# Side-chain swaps in a minibinder against a Penicillium Ndc10 domain-containing protein

The target was an Ndc10 domain-containing protein from Penicillium.

Target sequence: MQQASSIALGTTRADLAGFAMEQYLQWNQMKRTHNFFPHGTSFIPTWLLRYNIIERMGVARPPFSALIVLLNQYQDIPLVNQFIFPELMAMKNRALDLDRHALYSYCEQLISWEEEI

Starting binder sequence: SDDDEELEELLKELKRFRRRVRQFIRILEADKDQFEDTFSKMVKAAPKTAEDAKAWKKVLKKTKREFDKQIDILKDIAEELKEMIEEVEELLAE

Modelled complex:
Amino acid sequence: MQQASSIALGTTRADLAGFAMEQYLQWNQMKRTHNFFPHGTSFIPTWLLRYNIIERMGVARPPFSALIVLLNQYQDIPLVNQFIFPELMAMKNRALDLDRHALYSYCEQLISWEEEI
Amino acid sequence: SDDDEELEELLKELKRFRRRVRQFIRILEADKDQFEDTFSKMVKAAPKTAEDAKAWKKVLKKTKREFDKQIDILKDIAEELKEMIEEVEELLAE
Repeated sequence: MQQASSIALGTTRADLAGFAMEQYLQWNQMKRTHNFFPHGTSFIPTWLLRYNIIERMGVARPPFSALIVLLNQYQDIPLVNQFIFPELMAMKNRALDLDRHALYSYCEQLISWEEEI
Repeated sequence: SDDDEELEELLKELKRFRRRVRQFIRILEADKDQFEDTFSKMVKAAPKTAEDAKAWKKVLKKTKREFDKQIDILKDIAEELKEMIEEVEELLAE
């Protein structure tokens, strides 16, 4: 009886782990392409929504690591290569202390850039 | 018997859970390697001094350690599941 109750909890945790794994994959493999994000759908708001989901599940990357994944897809624009990435590199070890608010702030800068063009 | 049937279902569910945890570990390990590749490419594209390059390698190492902390937690869970599996297998062998 006690072991059967532990397995009911373990089965629920296995299903949640599978869901978390799938959400992490969907988030980490998002690509910034026009065909992947139809007209009227912004890439970064969707990316942030999925990041928030995996963060609530406890499986998200730290904000700095997440930000680098995002910036790789924006590395060719002046905002990123002339301002954001140099700023991050100047922080050195302190970049590891970036929090969720800083991640969202960088995302807002990218969203504003996309809306201007 | 009914008890053996319950233990066999318990065993199946423990093994399923451990497989899923181990799959997630493999995904995170591959993702850590992808991060290293991505970060290294961005650093190579930026103008830098030798001192900057050394500092960025330290940042990379510390970020990989953050991945390792998450992976270690999952490895501990998988080990706990392995121990539970062995206990159930012993009960079925009686």

All structures and outcomes described here are computed predictions, and none was measured in an experiment.

## Step 1: F24S + K62P

In the starting binder, the first parent, Phe24 of helix 1 lay against target Met21, Tyr24 and Val59, and Lys62 of helix 2 met target Leu96. Swapping both was predicted to impair binding. The variant could not be placed reliably on the target. Serine removes most of the nonpolar surface and proline disrupts helices, so either swap could have been responsible.

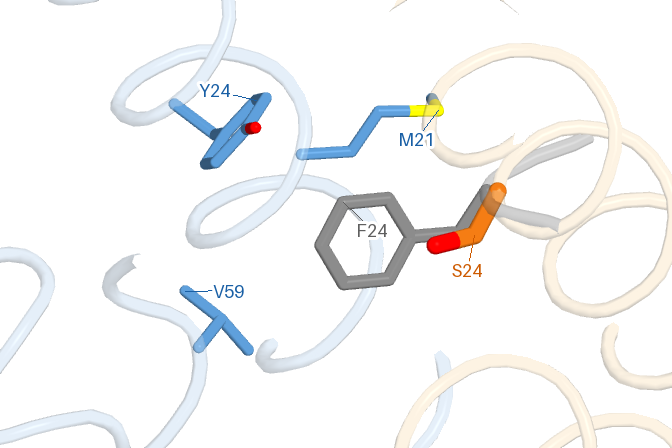
F24S overlaid on the parent's pose, with the old side chain in gray, the new one in orange, and target Met21, Tyr24 and Val59 in blue. Here and below, any dashes link polar atoms that lie close in one sampled model; the text counts only contacts that most of the models share.

## Step 2: L7I + L28V

Two helix 1 leucines were replaced: Leu7, which grazed target Gln3, and Leu28, which rested on target Tyr24. Predicted affinity was lower, and the binding mode became uncertain. Both replacements are beta-branched and less favorable in helices, and valine may also have been too short to reach the tyrosine.

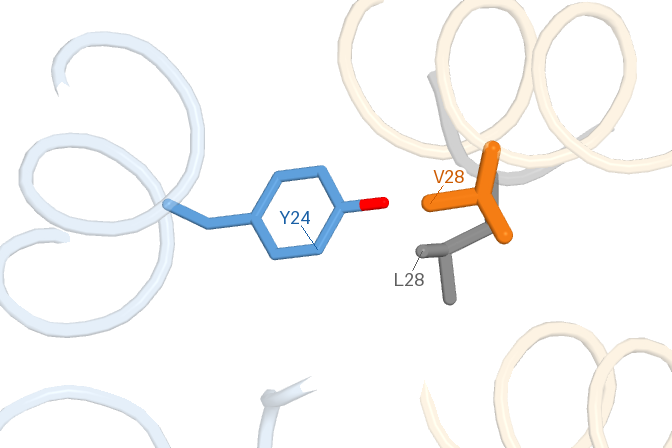
L28V beside target Tyr24.

## Step 3: F24I + K62T

Isoleucine replaced binder Phe24 over target Met21, Tyr24 and Val59, and threonine replaced Lys62 next to target Leu96. The modelled interface deteriorated, so the starting design remained the parent. No dependable contacts could be assigned. Hydrophobicity alone may not substitute for the flat ring, although the threonine could also have contributed.

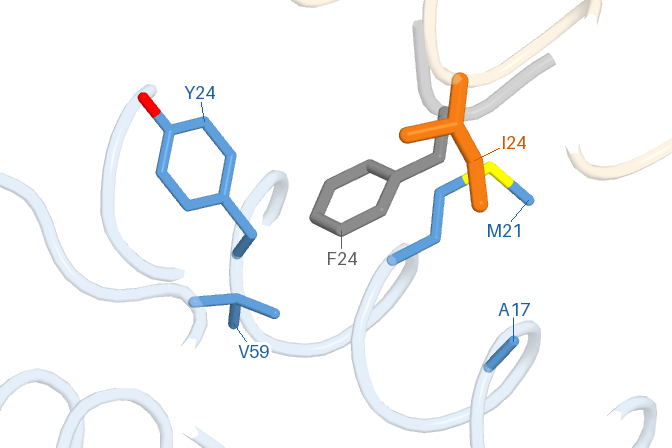
F24I overlaid on the parent's pose, near target Ala17, Met21, Tyr24 and Val59.

## Step 4: Q34E + A45K

On helix 1, Gln34 only brushed target Asn28, and Ala45 had no persistent partner. These swaps were predicted to improve binding greatly, and the variant became the parent.

Glu34 made marginal contact with target Arg61, as did Lys45 with target Gln75. Elsewhere, binder Met42 gained target Ile68 and binder Thr63 and Phe67 gained target Pro62, while some packing on target Met21, Tyr24 and Leu96 was lost. Attraction between glutamate and arginine may have helped seat the binder, but such light contacts do not explain the size of the gain.

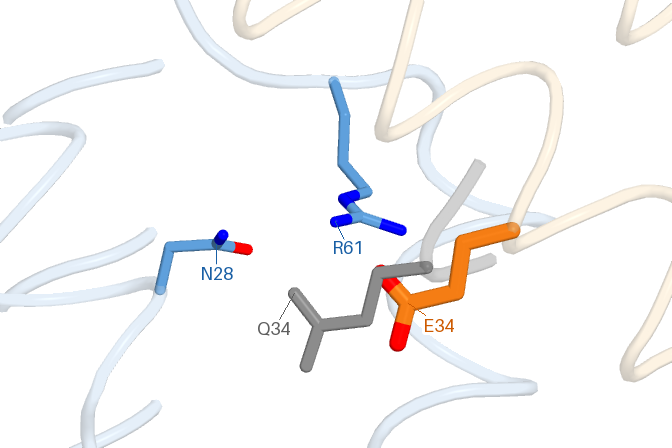
Q34E with target Asn28 and Arg61.

## Step 5: F39E + F67S

Phe39 of helix 1 covered target Phe64, Ile68 and Met89, while Phe67 of helix 2 lay along target Arg61, Pro62 and Ser65. Predicted affinity fell sharply when both were swapped. No credible complex emerged, probably because two large nonpolar surfaces were lost and a carboxylate faced a hydrophobic patch.

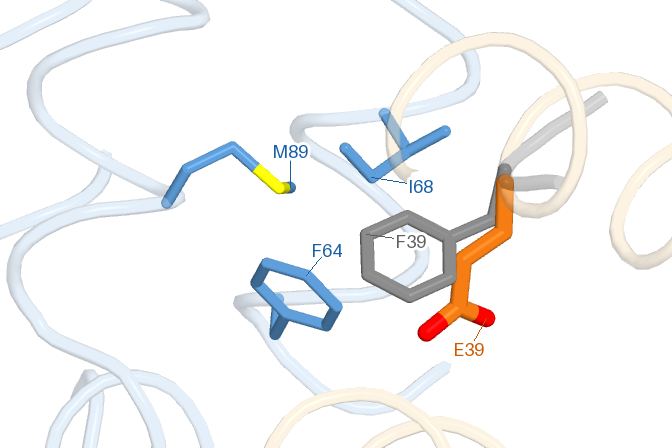
F39E with target Phe64, Ile68 and Met89.

## Step 6: K58L + Q70Y

On helix 2, Lys58 leaned on target Leu96, and Gln70 hydrogen-bonded to the backbone of target Val59 and Ala60. The pair of swaps was predicted to be strongly deleterious. Leu58 only skimmed target Asn93. Tyr70 spread over target Gly58, Val59 and Ala60, keeping a hydrogen bond to Ala60 alone. The bulky ring may have suited this loop poorly, but the contacts offer no clear cause for so large a loss.

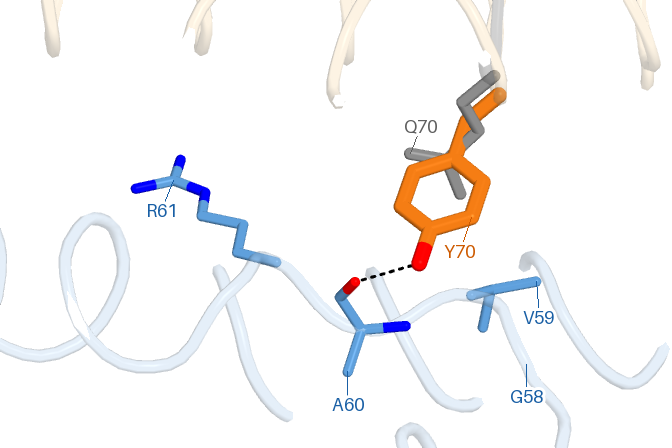
Q70Y beside the target loop from Gly58 to Arg61.

## Step 7: F24Y + Q70D + L91N

This step altered binder Phe24, over target Met21, Tyr24 and Val59; Gln70, bonded to the target loop backbone; and Leu91, near the end of helix 2 and faintly touching target Gln3. The modelled interface deteriorated severely, leaving no trustworthy pose. Burying a tyrosine hydroxyl may have been costly, and aspartate cannot donate hydrogen bonds as the glutamine amide does.

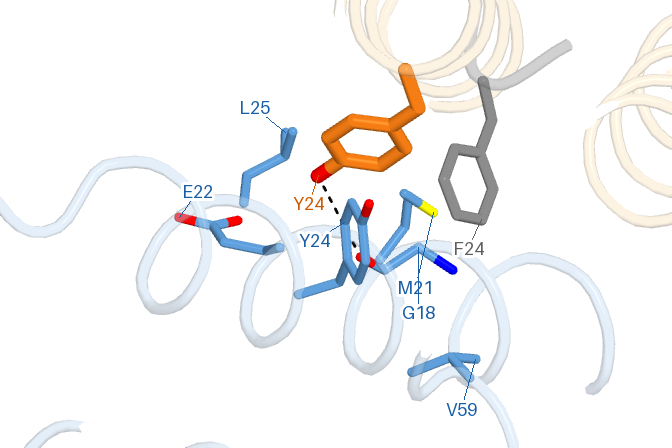
F24Y among target Gly18, Met21, Glu22, Tyr24, Leu25 and Val59.

## Step 8: F17I + F35Y

Within helix 1, Phe17 contacted target Arg13, Ala14 and Ala17, and Phe35 contacted target Phe64, Ser65 and Ile68. Predicted affinity was much lower after the swaps. The binder's placement was unresolved; one possibility is that the site around Phe35 could not accommodate an added hydroxyl.

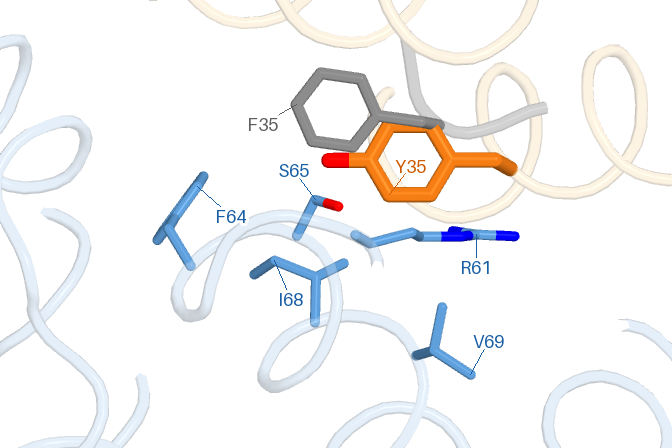
F35Y with target Arg61, Phe64, Ser65, Ile68 and Val69.

## Step 9: L10M + D31Y + M42L

Binder Asp31 hydrogen-bonded to target Tyr24 and Asn28 and formed a salt bridge with target Arg61. Also on helix 1, Leu10 touched target Ile7, and Met42 touched target Ile68 and Phe85. Replacing all three was predicted to impair binding severely. No reliable pose remained. Loss of the aspartate's polar network is a likely cause, though the two conservative swaps cannot be excluded.

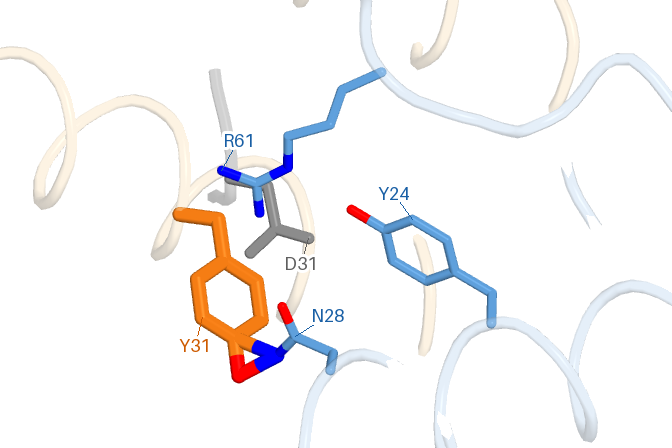
D31Y with target Tyr24, Asn28 and Arg61.

## Step 10: L28I + F35E

Binder Leu28 sat against target Tyr24, and Phe35 against target Phe64, Ser65 and Ile68. The combined swap was predicted to be highly deleterious and gave no well-defined complex. Glutamate would probably have to shed its water on this largely nonpolar surface, and branching at binder position 28 may have added to the cost.

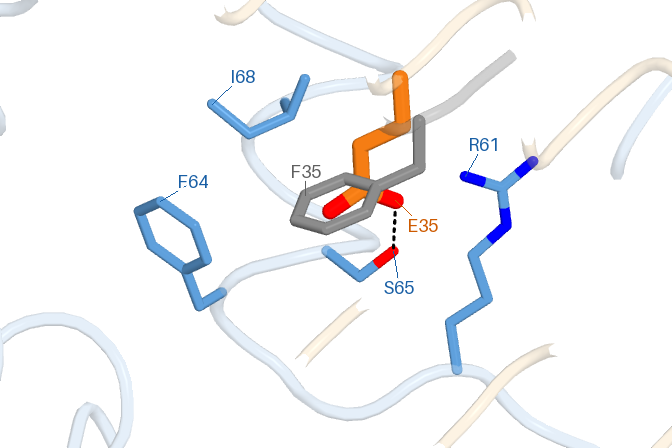
F35E with target Arg61, Phe64, Ser65 and Ile68.

## Step 11: F24I + D31N

Binder Phe24 and Asp31 both engaged target Tyr24, and the aspartate also paired with target Arg61. With both swapped, predicted affinity was far lower. The new contacts could not be established. Asparagine keeps the aspartate's shape without its charge, so the salt bridge may have mattered, but F24I had also been part of the loss in step 3.

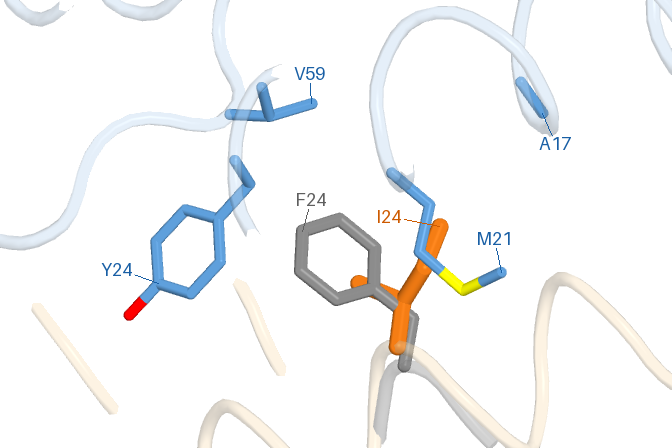
F24I superposed on the parent's pose, with target Ala17, Met21, Tyr24 and Val59.

## Step 12: F17E + R20T + F39Y

Along helix 1, Phe17 faced target Arg13, Ala14 and Ala17, Arg20 met target Met21, and Phe39 covered target Phe64, Ile68 and Met89. The swaps were predicted to be neutral, and the parent was retained.

Glu17 touched target Ala14 but approached the like-charged Asp15, Thr20 kept target Met21, and Tyr39 kept only target Phe64. New packing of binder Phe24 on target Ala20 and binder Leu81 on target Ala14 may have offset the losses.

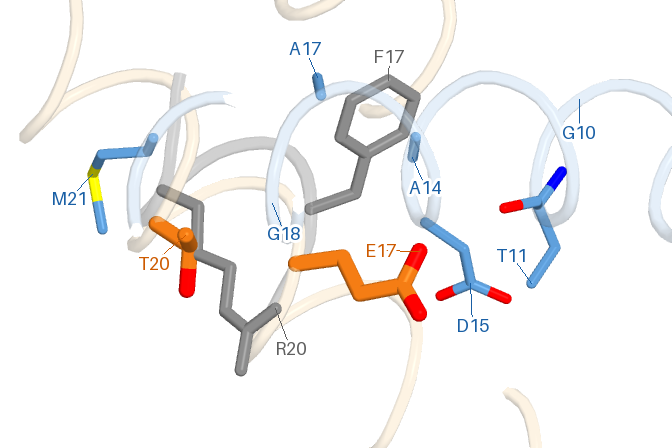
F17E + R20T near target Ala14, Asp15, Ala17, Gly18 and Met21.

## Step 13: F17H + R20E + I27T

Binder Phe17 and Arg20, over target Ala14 and Met21 respectively, were swapped again, now with Ile27, which touched target Leu25. Predicted affinity was essentially unchanged, and the swaps were not kept. His17 hydrogen-bonded to target Asp15, Glu20 scarcely reached the target, and Thr27 contacted target Tyr24. These helix 1 positions appeared to tolerate polar side chains.

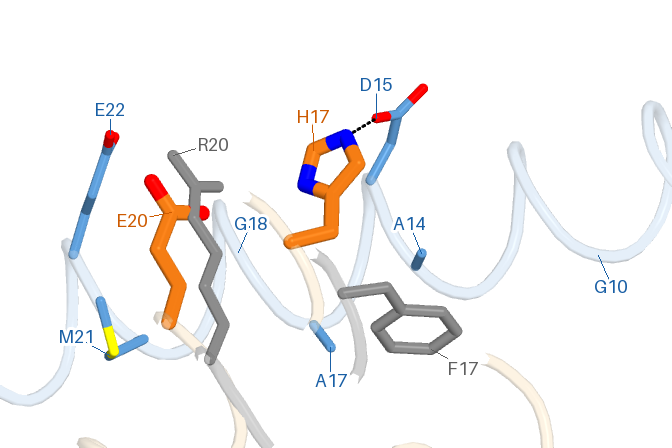
F17H + R20E near target Ala14, Asp15, Gly18, Met21 and Glu22.

## Step 14: L14F + L74F

Neither Leu14 of helix 1 nor Leu74 of helix 2 touched the target consistently. The modelled interface improved when both were enlarged, giving a new parent. Phe14 reached target Ile7 and Thr11, and Phe74 reached target Met21 and Val59, while binder Phe17 and Phe24 gained target Met21 and Leu25, respectively. The rings probably filled gaps that leucine could not span.

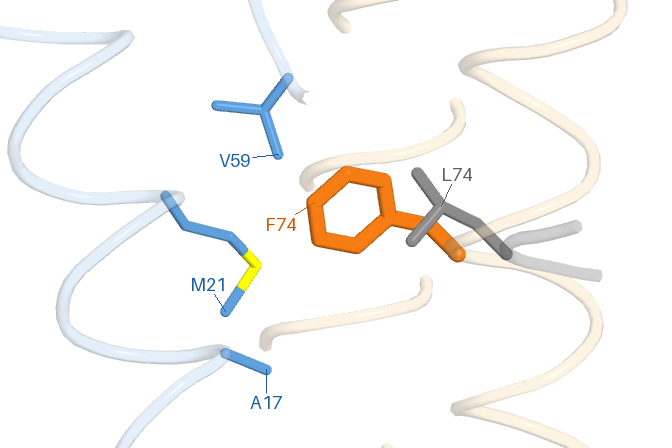
L74F with target Ala17, Met21 and Val59.

## Step 15: F35N + E80V

Binder Phe35 occupied the patch at target Phe64, Ser65 and Ile68, and Glu80 of helix 2 formed a salt bridge with target Arg13. Swapping them was predicted to impair binding greatly. Asn35 hydrogen-bonded to target Ser65 but lacked the ring's packing, and Val80 hardly touched the arginine. The hydrogen bond apparently could not compensate for losing both nonpolar burial and a charge pair.

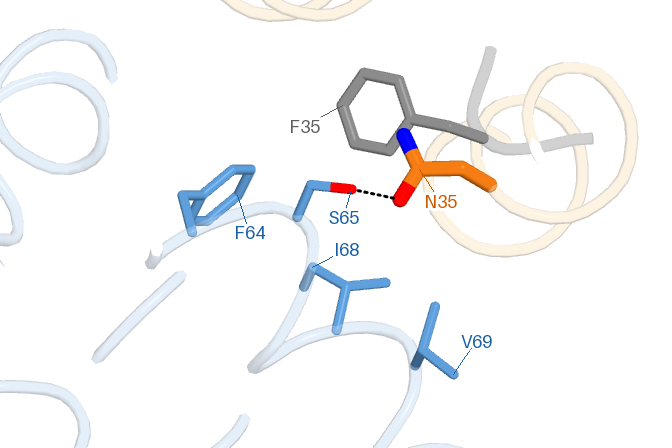
F35N with target Phe64, Ser65, Ile68 and Val69.

## Step 16: F14L + D37T

Binder Phe14, on target Ile7 and Thr11, was returned to leucine, and Asp37, a helix 1 residue without a stable target partner, became threonine. The predicted effect was neutral, so the parent kept Phe14. Leu14 only grazed target Thr11, and Thr37 made no lasting contact. This suggests that Phe74 supplied most of the gain in step 14, provided D37T masked nothing.

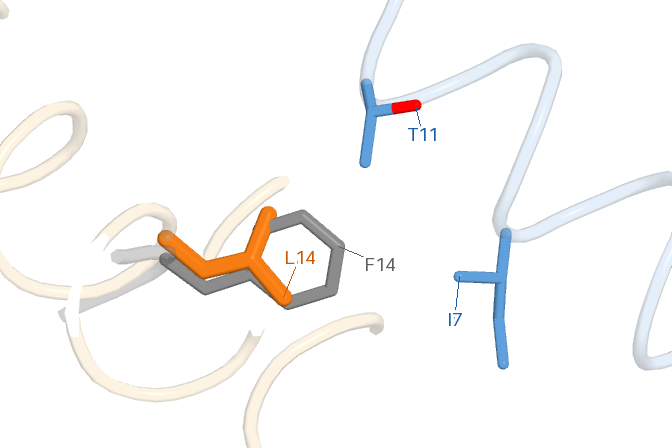
F14L with target Ile7 and Thr11.

## Step 17: T38L + V59A + M84L

Thr38 of helix 1 touched target Ile68. On helix 2, Val59 touched target Phe64 and Leu96, and Met84 touched target Gly10. Predicted affinity was higher with the three swaps, and all were carried forward.

Leu38 extended across target Ile68, Val69 and Asn72, Leu84 covered target Ile7 and Gly10, and binder Met42 gained target Met89. Ala59 made only faint contacts. Broader packing by the leucines plausibly drove the gain, although no swap was examined alone.

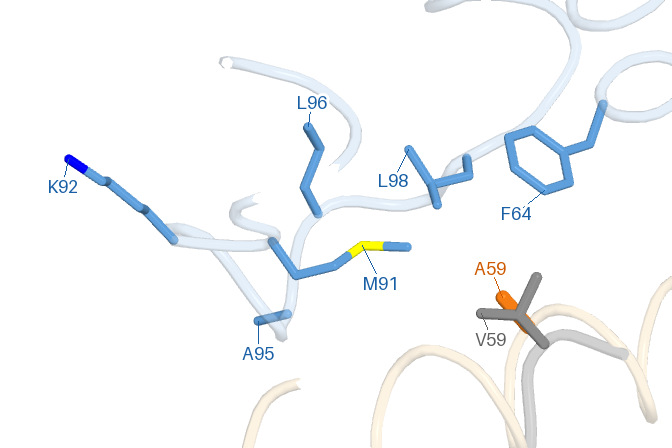
V59A with target Phe64, Met91, Lys92, Ala95, Leu96 and Leu98.

## Step 18: E13Y + F17H + Q70L

Glu13 of helix 1 had no regular target contact, Phe17 lay on target Ala14, Ala17, Gly18 and Met21, and binder Gln70 bonded to the backbone of target Val59. The combination was predicted to be beneficial and became the parent.

Tyr13 packed against target Thr11 and Ala14 and hydrogen-bonded to target Asp15 and the Thr11 backbone. His17 bonded to the backbone of target Ala14, and Leu70 rested on target Val59. The added polar bonds, and removal of an acid near target Asp15, may have outweighed the lost glutamine bond.

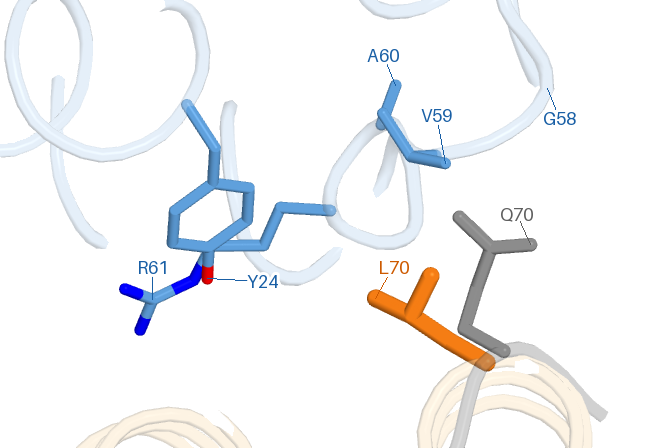
Q70L with target Tyr24, Gly58, Val59, Ala60 and Arg61.

## Step 19: A59Y + K62R

In this parent, Ala59 of helix 2 sat against target Phe64 and Ala95, while Lys62 lightly touched target Leu96 and Leu98. The modelled interface neither improved nor deteriorated appreciably, and the parent stood. Tyr59 contacted target Met91 instead, and Arg62 formed salt bridges with target Asp97 and Asp99. Such bridges often add little when exposed to water, which may have been the case here.

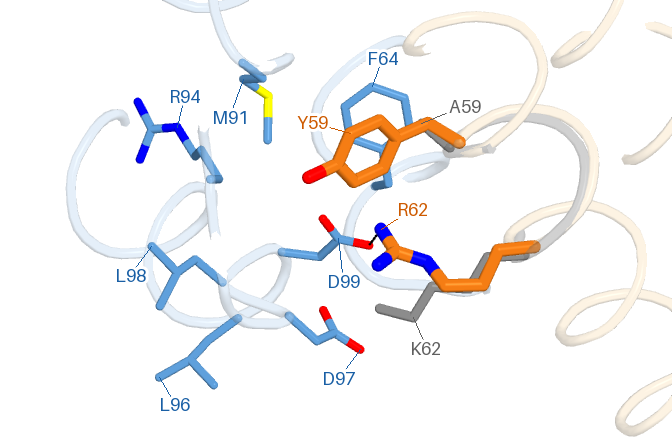
A59Y + K62R near target Phe64, Met91, Leu96, Asp97, Leu98 and Asp99.

## Final design

The best design was the variant from step 18, with far higher predicted affinity than the start. It carried E13Y + L14F + F17H + Q34E + T38L + A45K + V59A + Q70L + L74F + M84L.

Final binder sequence: SDDDEELEELLKYFKRHRRRVRQFIRILEADKDEFEDLFSKMVKKAPKTAEDAKAWKKALKKTKREFDKLIDIFKDIAEELKELIEEVEELLAE

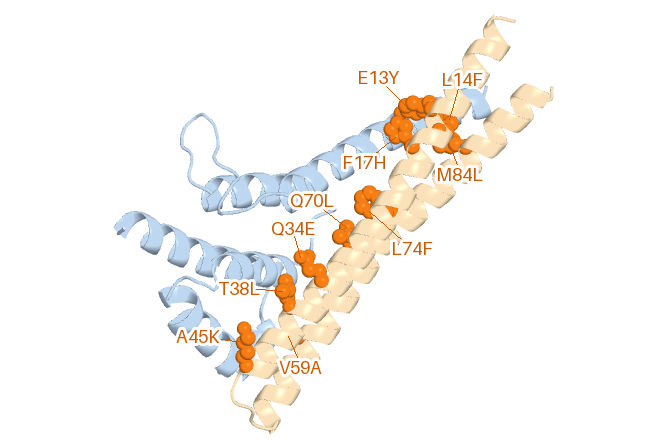
The final complex, with the target in pale blue, the binder in pale orange, and side chains that differ from the start as orange spheres.

## What the predictions favor

The predictions favor large nonpolar side chains on two target patches. Binder Phe24, Leu28, Leu70 and Phe74 together covered target Met21, Tyr24, Leu25 and Val59. Binder Phe35, Leu38, Phe39 and Met42 covered the surface around target Phe64, Ile68 and Met89, with binder Phe67 alongside on target Pro62. Between the patches, acidic residues are favored: binder Asp31 and Glu34 both paired with target Arg61 in the final model, and Asp31 also bonded to target Tyr24 and Asn28.

Near target Thr11, Ala14 and Asp15, hydrogen-bonding rings such as binder Tyr13 and His17 fitted well. Binder positions 14, 17, 20, 27, 59 and 62 each accepted a different side chain in a neutral step, and so offer room for variation.

The predictions argue against replacing binder Phe24, Leu28, Asp31 or Phe35: every variant that did so had lower predicted affinity, even with conservative swaps. Also disfavored were an acid at binder position 39 with loss of Phe67, proline within helix 2, and variants with tyrosine or aspartate at position 70. Because swaps always came in combination, these preferences for single positions remain inferences.